Designing a minibinder against a Nocardia nova transglycosylase SLT domain protein

The surface our binder covers has two parts: a helical stretch that mixes small hydrophobic patches with acidic and amide side chains, and neighboring strands that display tryptophans and arginines. It belongs to the transglycosylase SLT domain-containing protein of Nocardia nova.

Here is the target: MVGIVTYLALAGGSMAHAAEGGTDWNGTKSQNHSWMKVSRAELATKTVDRACDELDLGDQCNNLVPLIVNEKSNHPNANGYWAENYFSPWRTRSGTW

Here is our starting minibinder, 89 residues long: DVKAEKSKDKVIVTIDGKKYEAPITDKVYLVKPDSFVVQFPQSADTDLTDSILLFIYRKDDDLRFTVFLRKKDSKEQYLFKEGKAKIIN

Here is the predicted structure of the unmutated complex.
């Protein structure tokens, strides 16, 4: 039964979530930031750079991508990685989940 | 003030006259041919040791750098230096 094998293969697939990100403009100036997050499973099929490009974050990828790459290097077995780039004053945050 | 050298097996970064070396391994990520990120010290546990993050990337026709400082046990990084960069070699 080909359908049964296909079902079992789907049950063992990667996480269903795509990378997420955007720009948050709904605070004071010091709270405005761009952000992205991406699961480790998503990074098994694409690079962090490509994930950021697909989010259409433009020049923000110049800061977000290296932050996530660095988190992955430090915590290769985390479930996922996130980064934030704050505009004024310029500062960043990053971590895992 | 920041110059970077890439060969087939390492990256050498000079920040204000001080050299840092990193082998091209899982601790130096080459996003694109001219773009990378590196942490110094590379083998530090970020919970226990302050570190610096160097980003080199291309914007428009320029190669740029950003250096952030990260305190131990912190998720936040503060800008230390930024500017234009040259890759030597």
């Amino acid at each position: 039964m080909v359908g049964i094998v296909t079902y079992l293969a789907l049950a063992g697939g990667s996480m269903a979530h795509a990378a997420e990100g955007g720009t948050d403009w709904n605070g004071t100036k010091s709270q405005n930031h761009s952000w992205m997050k991406v699961s480790r499973a998503e990074l098994a099929t694409k690079t962090v750079d490509r994930a950021c490009d697909e989010l259409d974050l433009g020049d923000q990828c110049n800061n977000l991508v290296p932050l996530i790459v660095n988190e992955k290097s430090n915590h290769p077995n985390a479930n996922g990685y996130w980064a934030e780039n704050y505009f004024s004053p310029w500062r960043t945050r990053s971590g895992t989940w | 003030d920041v110059k970077a050298e890439k060969s087939k097996d390492k990256v050498i970064v000079t920040i204000d006259g001080k050299k840092y070396e990193a082998p091209i391994t899982d601790k130096v990520y080459l996003v694109k041919p001219d773009s990378f990120v590196v942490q110094f010290p590379q083998s530090a546990d970020t919970d226990l040791t302050d570190s610096i993050l160097l980003f080199i990337y291309r914007k428009d026709d320029d190669l740029r750098f950003t250096v952030f400082l990260r305190k131990k046990d912190s998720k936040e990084q503060y800008l230390f230096k930024e500017g234009k960069a040259k890759i030597i070699n």

Every structure here is computed, and every verdict on binding is a prediction from the modeled interface, with nothing measured. Each step makes substitutions in the best design so far, the incumbent, and they carry forward only if the variant replaces it.

Can you tell me whether the binder loses or gains affinity with K32N, Q39L and T46Y?

Result: It loses a great deal of predicted affinity. In the starting binder, loop residue K32 rests against target D49, strand residue Q39 hydrogen-bonds to target N74, and T46 only grazes the surface. Leucine cannot make that hydrogen bond, which may matter, but the variant has no reliable bound model to inspect.

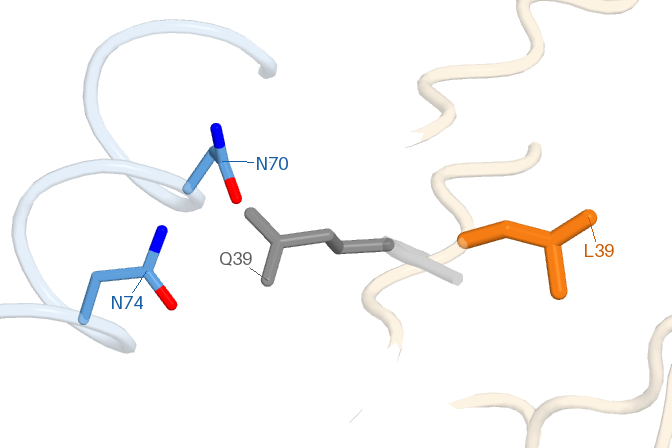
Q39L near target N70 and N74, with the old side chain gray, the new one orange and target residues blue. Only one of the repeated predictions is pictured each time, with dashes for its possible hydrogen bonds; the text goes by what most predictions agree on, which may be fewer bonds.

Would Q42M and L48K tighten or loosen the grip on the target?

Result: Loosen it sharply, the prediction says. Neither loop position has a steady target contact, yet the variant finds no convincing placement. The contacts do not explain this loss.

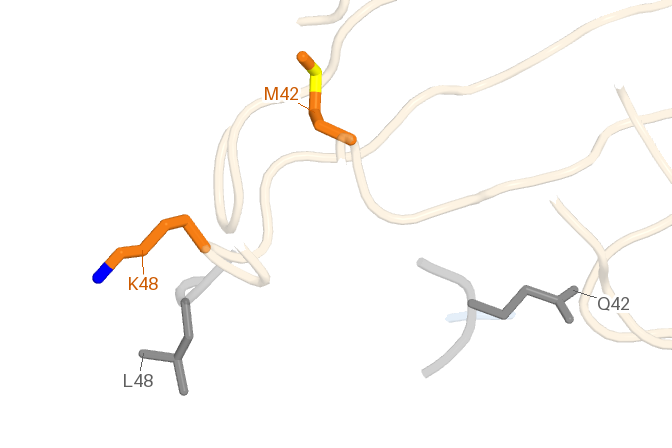
Q42M and L48K, laid onto the incumbent's pose, with no target residue close enough to draw.

Tighter or looser binding after K32R and R70A?

Result: Far looser, as modeled, with no dependable pose. Arginine keeps the positive charge beside target D49 but changes its shape, while alanine removes a long strand side chain that brushes target N70, E71 and N74. Either change could be responsible.

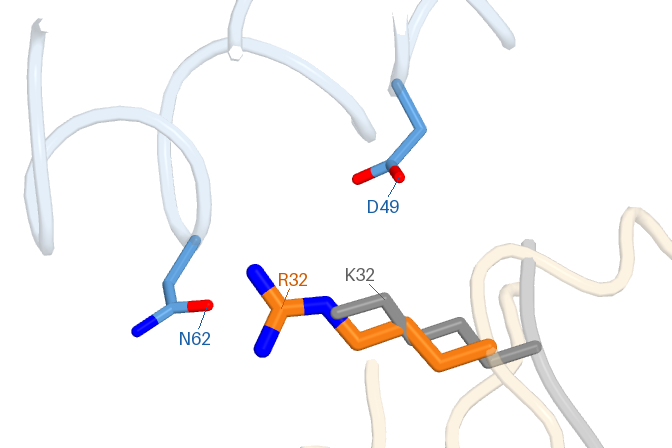
K32R beside target D49 and N62.

Are Q77N and L79F likely to make the binder stickier?

Result: No, predicted binding is about unchanged, so the incumbent stays. On the binder's last strand, N77 keeps the backbone and side-chain hydrogen bonds to target T92 but loses the one to target S94. F79 lies against target W90, as leucine does. Elsewhere, binder V31 gains contact with target P66, and binder E82 leaves target W90. These similar side chains seem to do similar work.

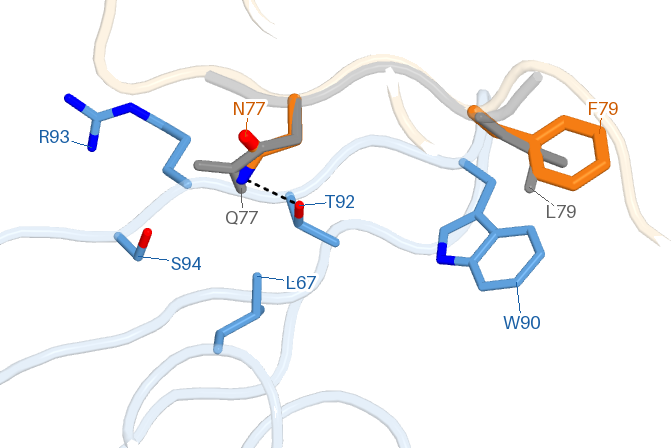
Q77N and L79F with target L67, W90, T92, R93 and S94.

Does a variant with V31T and F36Y lose or gain affinity against the incumbent?

Result: It gains predicted affinity and becomes the incumbent. Binder V31, in a loop, packs against target D49 and V65; threonine instead touches target T47 and hydrogen-bonds to target D49. A hydroxyl on a valine-sized side chain plausibly suits that carboxylate. Binder position 36 has no steady contact before or after, although we cannot exclude a contribution. Both substitutions carry forward.

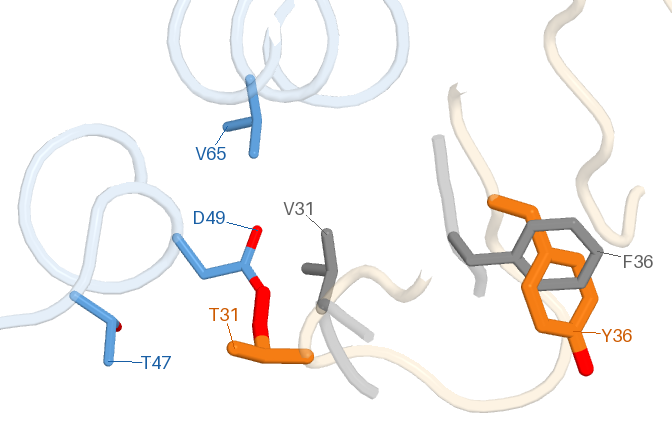
V31T and F36Y, with target T47, D49 and V65.

Would Q39I with D47P tighten the grip or loosen it?

Result: Loosen it greatly, by prediction, leaving no trustworthy pose. The incumbent's Q39 hydrogen-bonds to both N70 and N74 of the target, which isoleucine's side chain cannot do. Binder D47 has no steady contact, but proline might distort its loop.

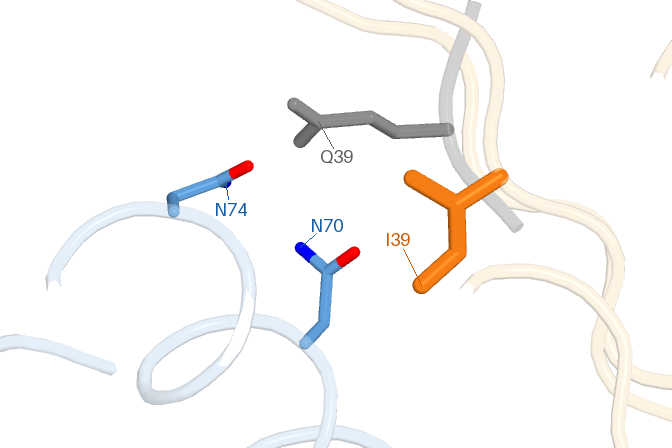
Q39I, laid onto the incumbent's pose, near target N70 and N74.

Is binding tighter or looser after A44S, T46N and K75N?

Result: Neither, really, in the prediction, and the incumbent stands. In the binder's loops, S44 adds hydrogen bonds to target N74 and H75, while N46 gives up a glancing touch on target N74. Binder N75 keeps lysine's contacts with target W82 and S94 and adds a hydrogen bond to the latter's backbone. Extra hydrogen bonds may bring little because they replace bonds to water.

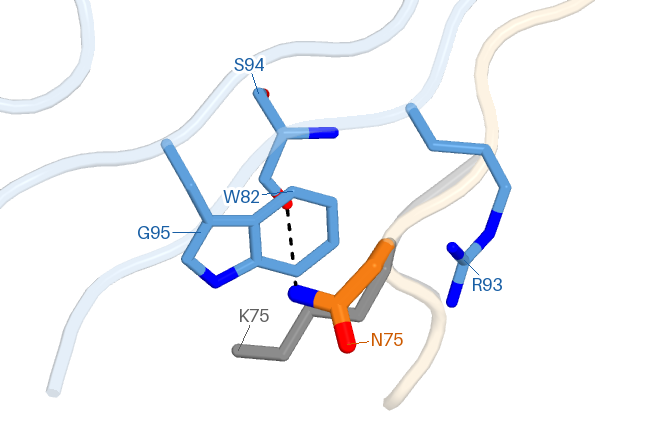
K75N among target W82, R93, S94 and G95.

Should we expect a stickier binder from Q39I, T66I and K75D?

Result: No, it is predicted to be much less sticky. The binder gives up the amide that bonds to target N70 and N74, the threonine against target W90 and the lysine against target W82. With no credible pose, we cannot divide the blame.

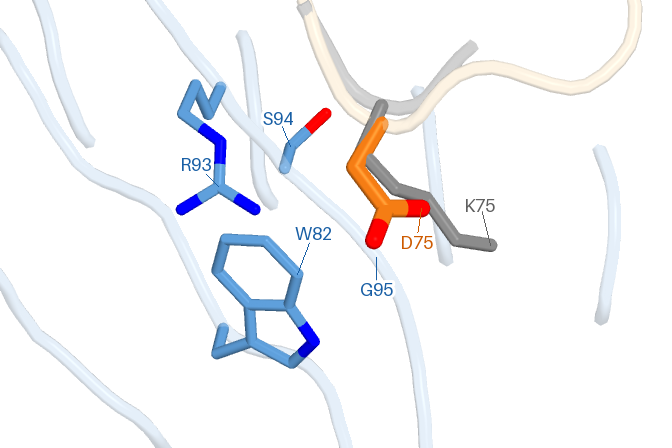
K75D with target W82, R93, S94 and G95.

Who can say whether S35H and Q39I lose or gain affinity?

Result: They lose heavily in computed affinity, and the binder's placement becomes uncertain. Its loop residue S35 has no steady partner, so suspicion again falls on losing the hydrogen bonds from Q39 to target N70 and N74.

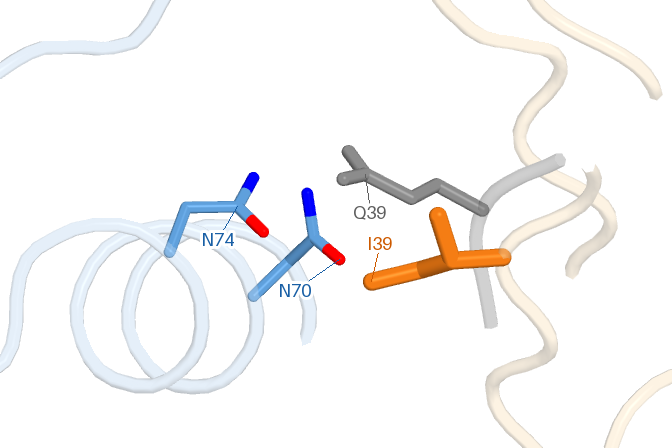
Q39I beside target N70 and N74, overlaid on the incumbent's pose.

Would D47F and Q77M strengthen or weaken the binder's hold?

Result: Weaken it greatly, as modeled. Binder position 47 still has no steady contact. M77 keeps the backbone pairing with target T92 but loses glutamine's side-chain hydrogen bonds to target T92 and S94. Since the asparagine variant keeps one of these and holds level, a polar side chain probably matters here.

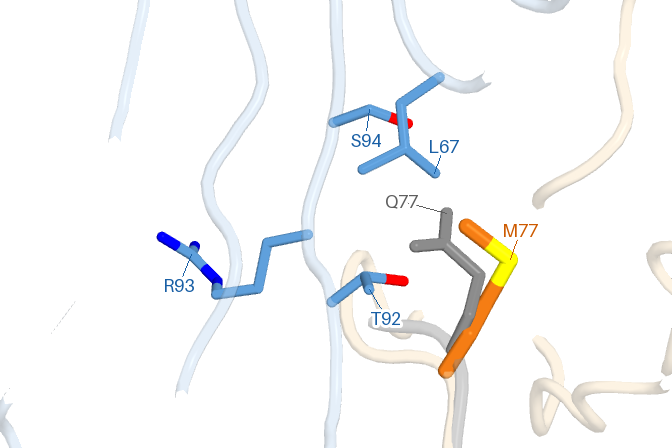
Q77M with target L67, T92, R93 and S94.

Tighter or looser with Q42M, F55G and K75D?

Result: Much looser, by prediction, with no settled pose. Binder F55 covers P66 and L67 on a target helix; glycine removes that hydrophobic cover and may destabilize the binder's strand. This is a plausible cause, though the two loop substitutions, one beside target W82, could contribute.

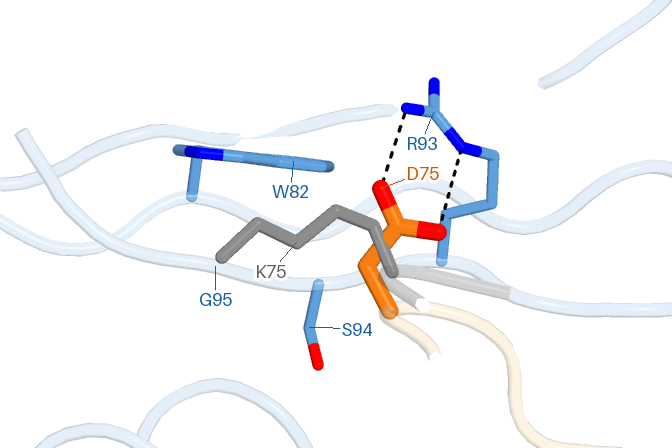
K75D near target W82, R93, S94 and G95.

Are F55E and Y57D likely to add stickiness?

Result: No, expect far less. Two aromatic residues on one binder strand become acids, and no reliable pose emerges. Y57 has no steady contact in this incumbent, but F55E would put a charge against the target's nonpolar P66 and L67, probably a costly place to bury it.

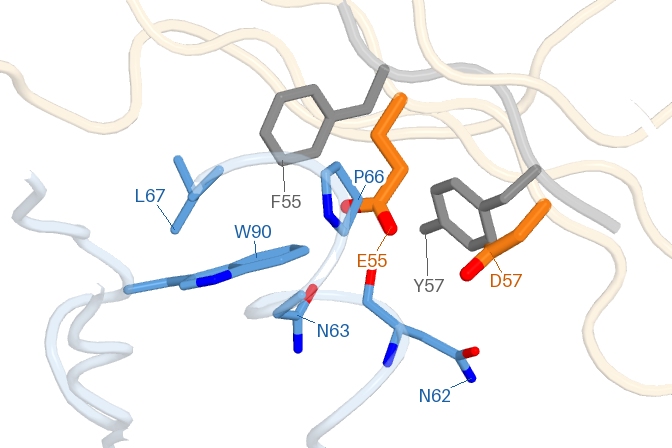
F55E and Y57D, laid onto the incumbent's pose, with target N62, N63, P66, L67 and W90.

Can you say whether affinity falls or rises with S35H, Q39I and F55G?

Result: Predicted affinity falls steeply, and the binder cannot be placed with confidence. It lacks both the amide for target N70 and N74 and the ring for target P66 and L67. Those losses seem likelier causes than S35H, which alters no steady contact.

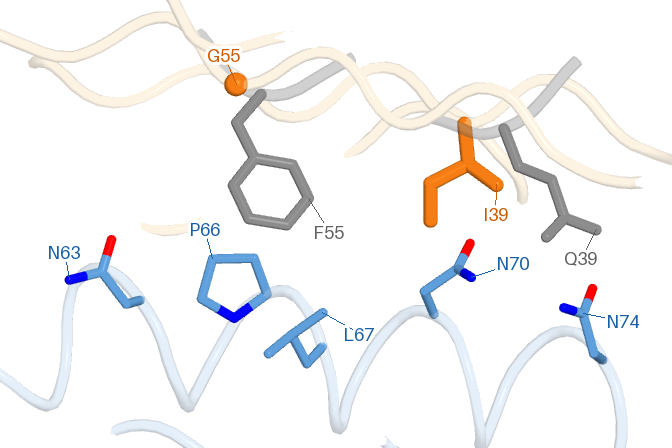
Q39I and F55G, overlaid on the incumbent's pose, with target N63, P66, L67, N70 and N74.

Would K32L and E76A tighten or loosen the grip?

Result: Loosen it by a wide predicted margin. Binder K32 rests on target D49, whereas leucine only skims target N62 and P66. On the binder's last strand, E76 lies against target R93, which alanine hardly reaches. Each substitution removes a charge facing its opposite, so both may cost something.

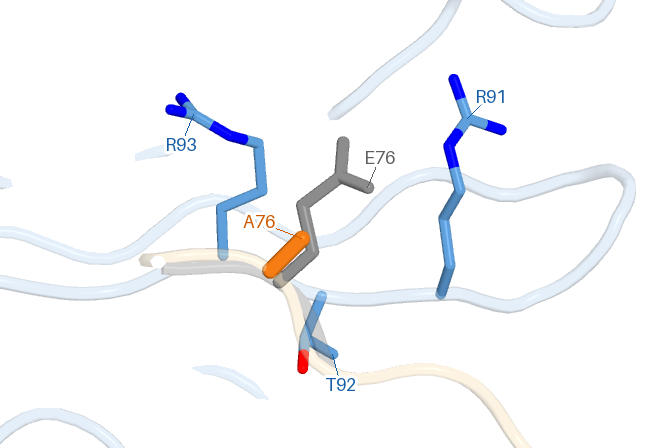
E76A beside target R91, T92 and R93.

Tighter or looser binding after A44S, T66I and K75D?

Result: Far tighter, as predicted, and all three enter the new incumbent. Binder D75 keeps the backbone bond to target S94 and trades lysine's packing on target W82 for a salt bridge to target R93. Strand position 66 switches from target W90 to N62, while binder S44 has no steady contact.

Other contacts shift too. Binder Y29 gains a backbone pairing with target V48, L30 meets target D49, and K32 forms a salt bridge with target D53; binder F55 leaves target L67, and F68 leaves target W90 and T92. Charge matching may drive the gain, but no substitution is isolated. Notice that T66I and K75D fare badly with Q39I in place of A44S, which strengthens the case against Q39I.

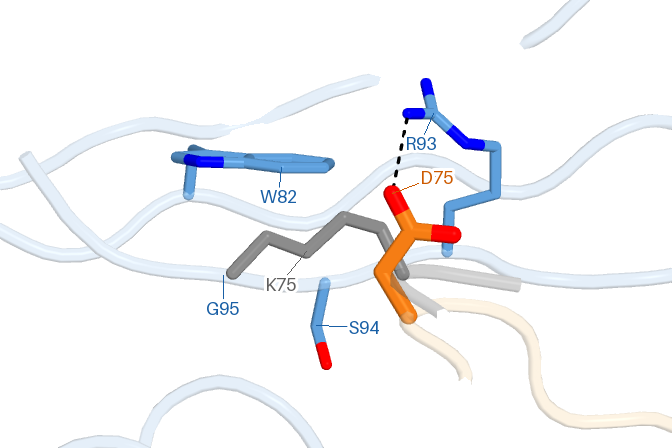
K75D among target W82, R93, S94 and G95.

Are S35H and L48K likely to make this incumbent stickier?

Result: No, much less sticky in the model. Neither loop position contacts the target steadily, before or after. Despite some new contacts elsewhere, binder Y29 loses target V48 and K72, and binder L30 loses target D49, suggesting an indirect effect.

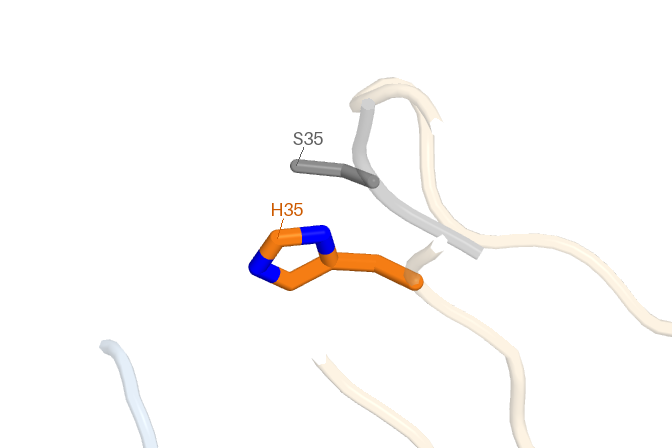
S35H, with no target residue near enough to draw.

Does the binder lose or gain affinity with L48K and K81G?

Result: It suffers a large predicted loss. Neither position has a steady partner in either design, though glycine may loosen the last strand. Some packing appears elsewhere, but binder Y29 again loses its backbone bond to target V48, and L30 leaves target D49 and V69.

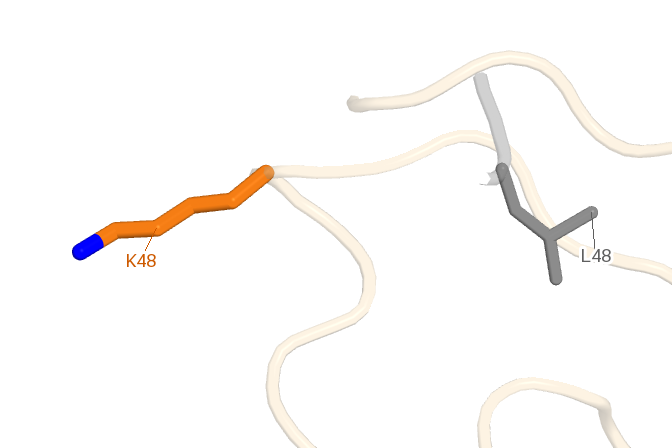
L48K, with the earlier binder laid onto the new pose and no target residue in range.

Would T46D and F55G tighten the hold or loosen it?

Result: Loosen it severely, by prediction, with no believable pose. Binder T46 has no steady contact, while F55 now sits on target N62 and P66. Removing that ring is again the likelier cause.

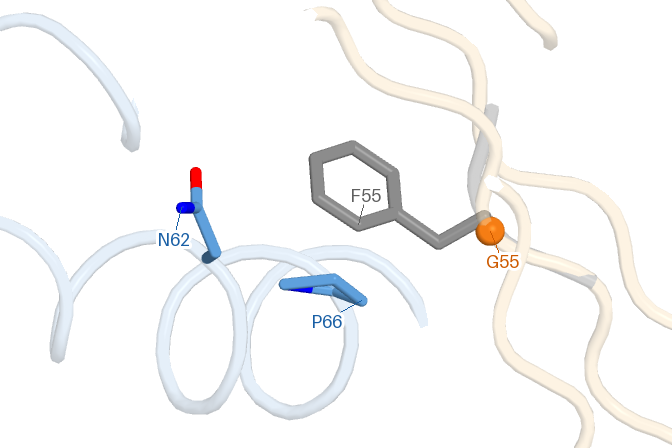
F55G beside target N62 and P66.

Tighter or looser after V13A, S44P and F80L?

Result: Far looser, as computed. Binder strand positions 13 and 80 make no steady target contact, and P44 only brushes target N74. Binder Y29 and L30 once more lose contacts, although T31 and I66 gain some. Smaller strand residues or a stiffer loop might alter the binder's shape, but the direct contacts do not settle it.

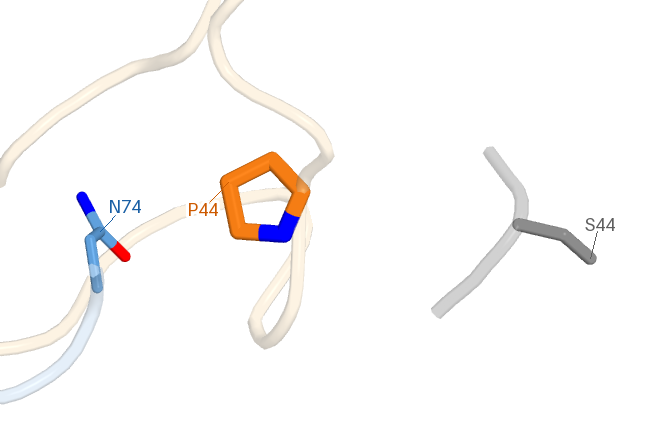
S44P near target N74, with the earlier binder laid onto the new pose.

The best design overall carries V31T, F36Y, A44S, T66I and K75D. It is predicted to bind far better than the start, with a confidently modeled interface.

Here is its sequence: DVKAEKSKDKVIVTIDGKKYEAPITDKVYLTKPDSYVVQFPQSSDTDLTDSILLFIYRKDDDLRFIVFLRKKDSDEQYLFKEGKAKIIN

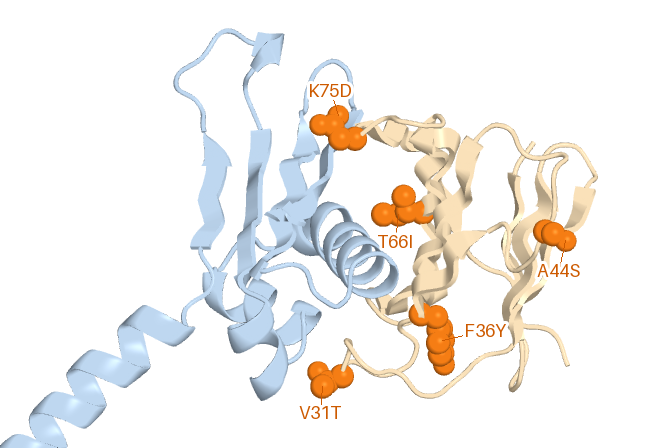
The whole final complex, with the target pale blue, the binder pale orange and side chains that differ from the start as orange spheres.

So what does this target want? Along its helices, the predictions favor a small hydrogen-bonding side chain at binder position 31 for target D49, lysine at 32 for target D53, glutamine at 39 for target N70 and N74, and phenylalanine at 55 over target P66. They also favor keeping binder Y29 and L30 seated against target V48 and D49, and the best design sets its I66 against target N62.

Along the target's strands, they favor acids at binder positions 75 and 76 for target R93 and R91, an amide at 77 for target T92, and a sizable hydrophobic residue at 79 for target W90.

They disfavor variants that make binder position 39 or 77 hydrophobic, put glycine or an acid at 55, replace K32, or carry L48K, even though that last position has no steady target contact. Because every step combines substitutions, each of these preferences remains an inference.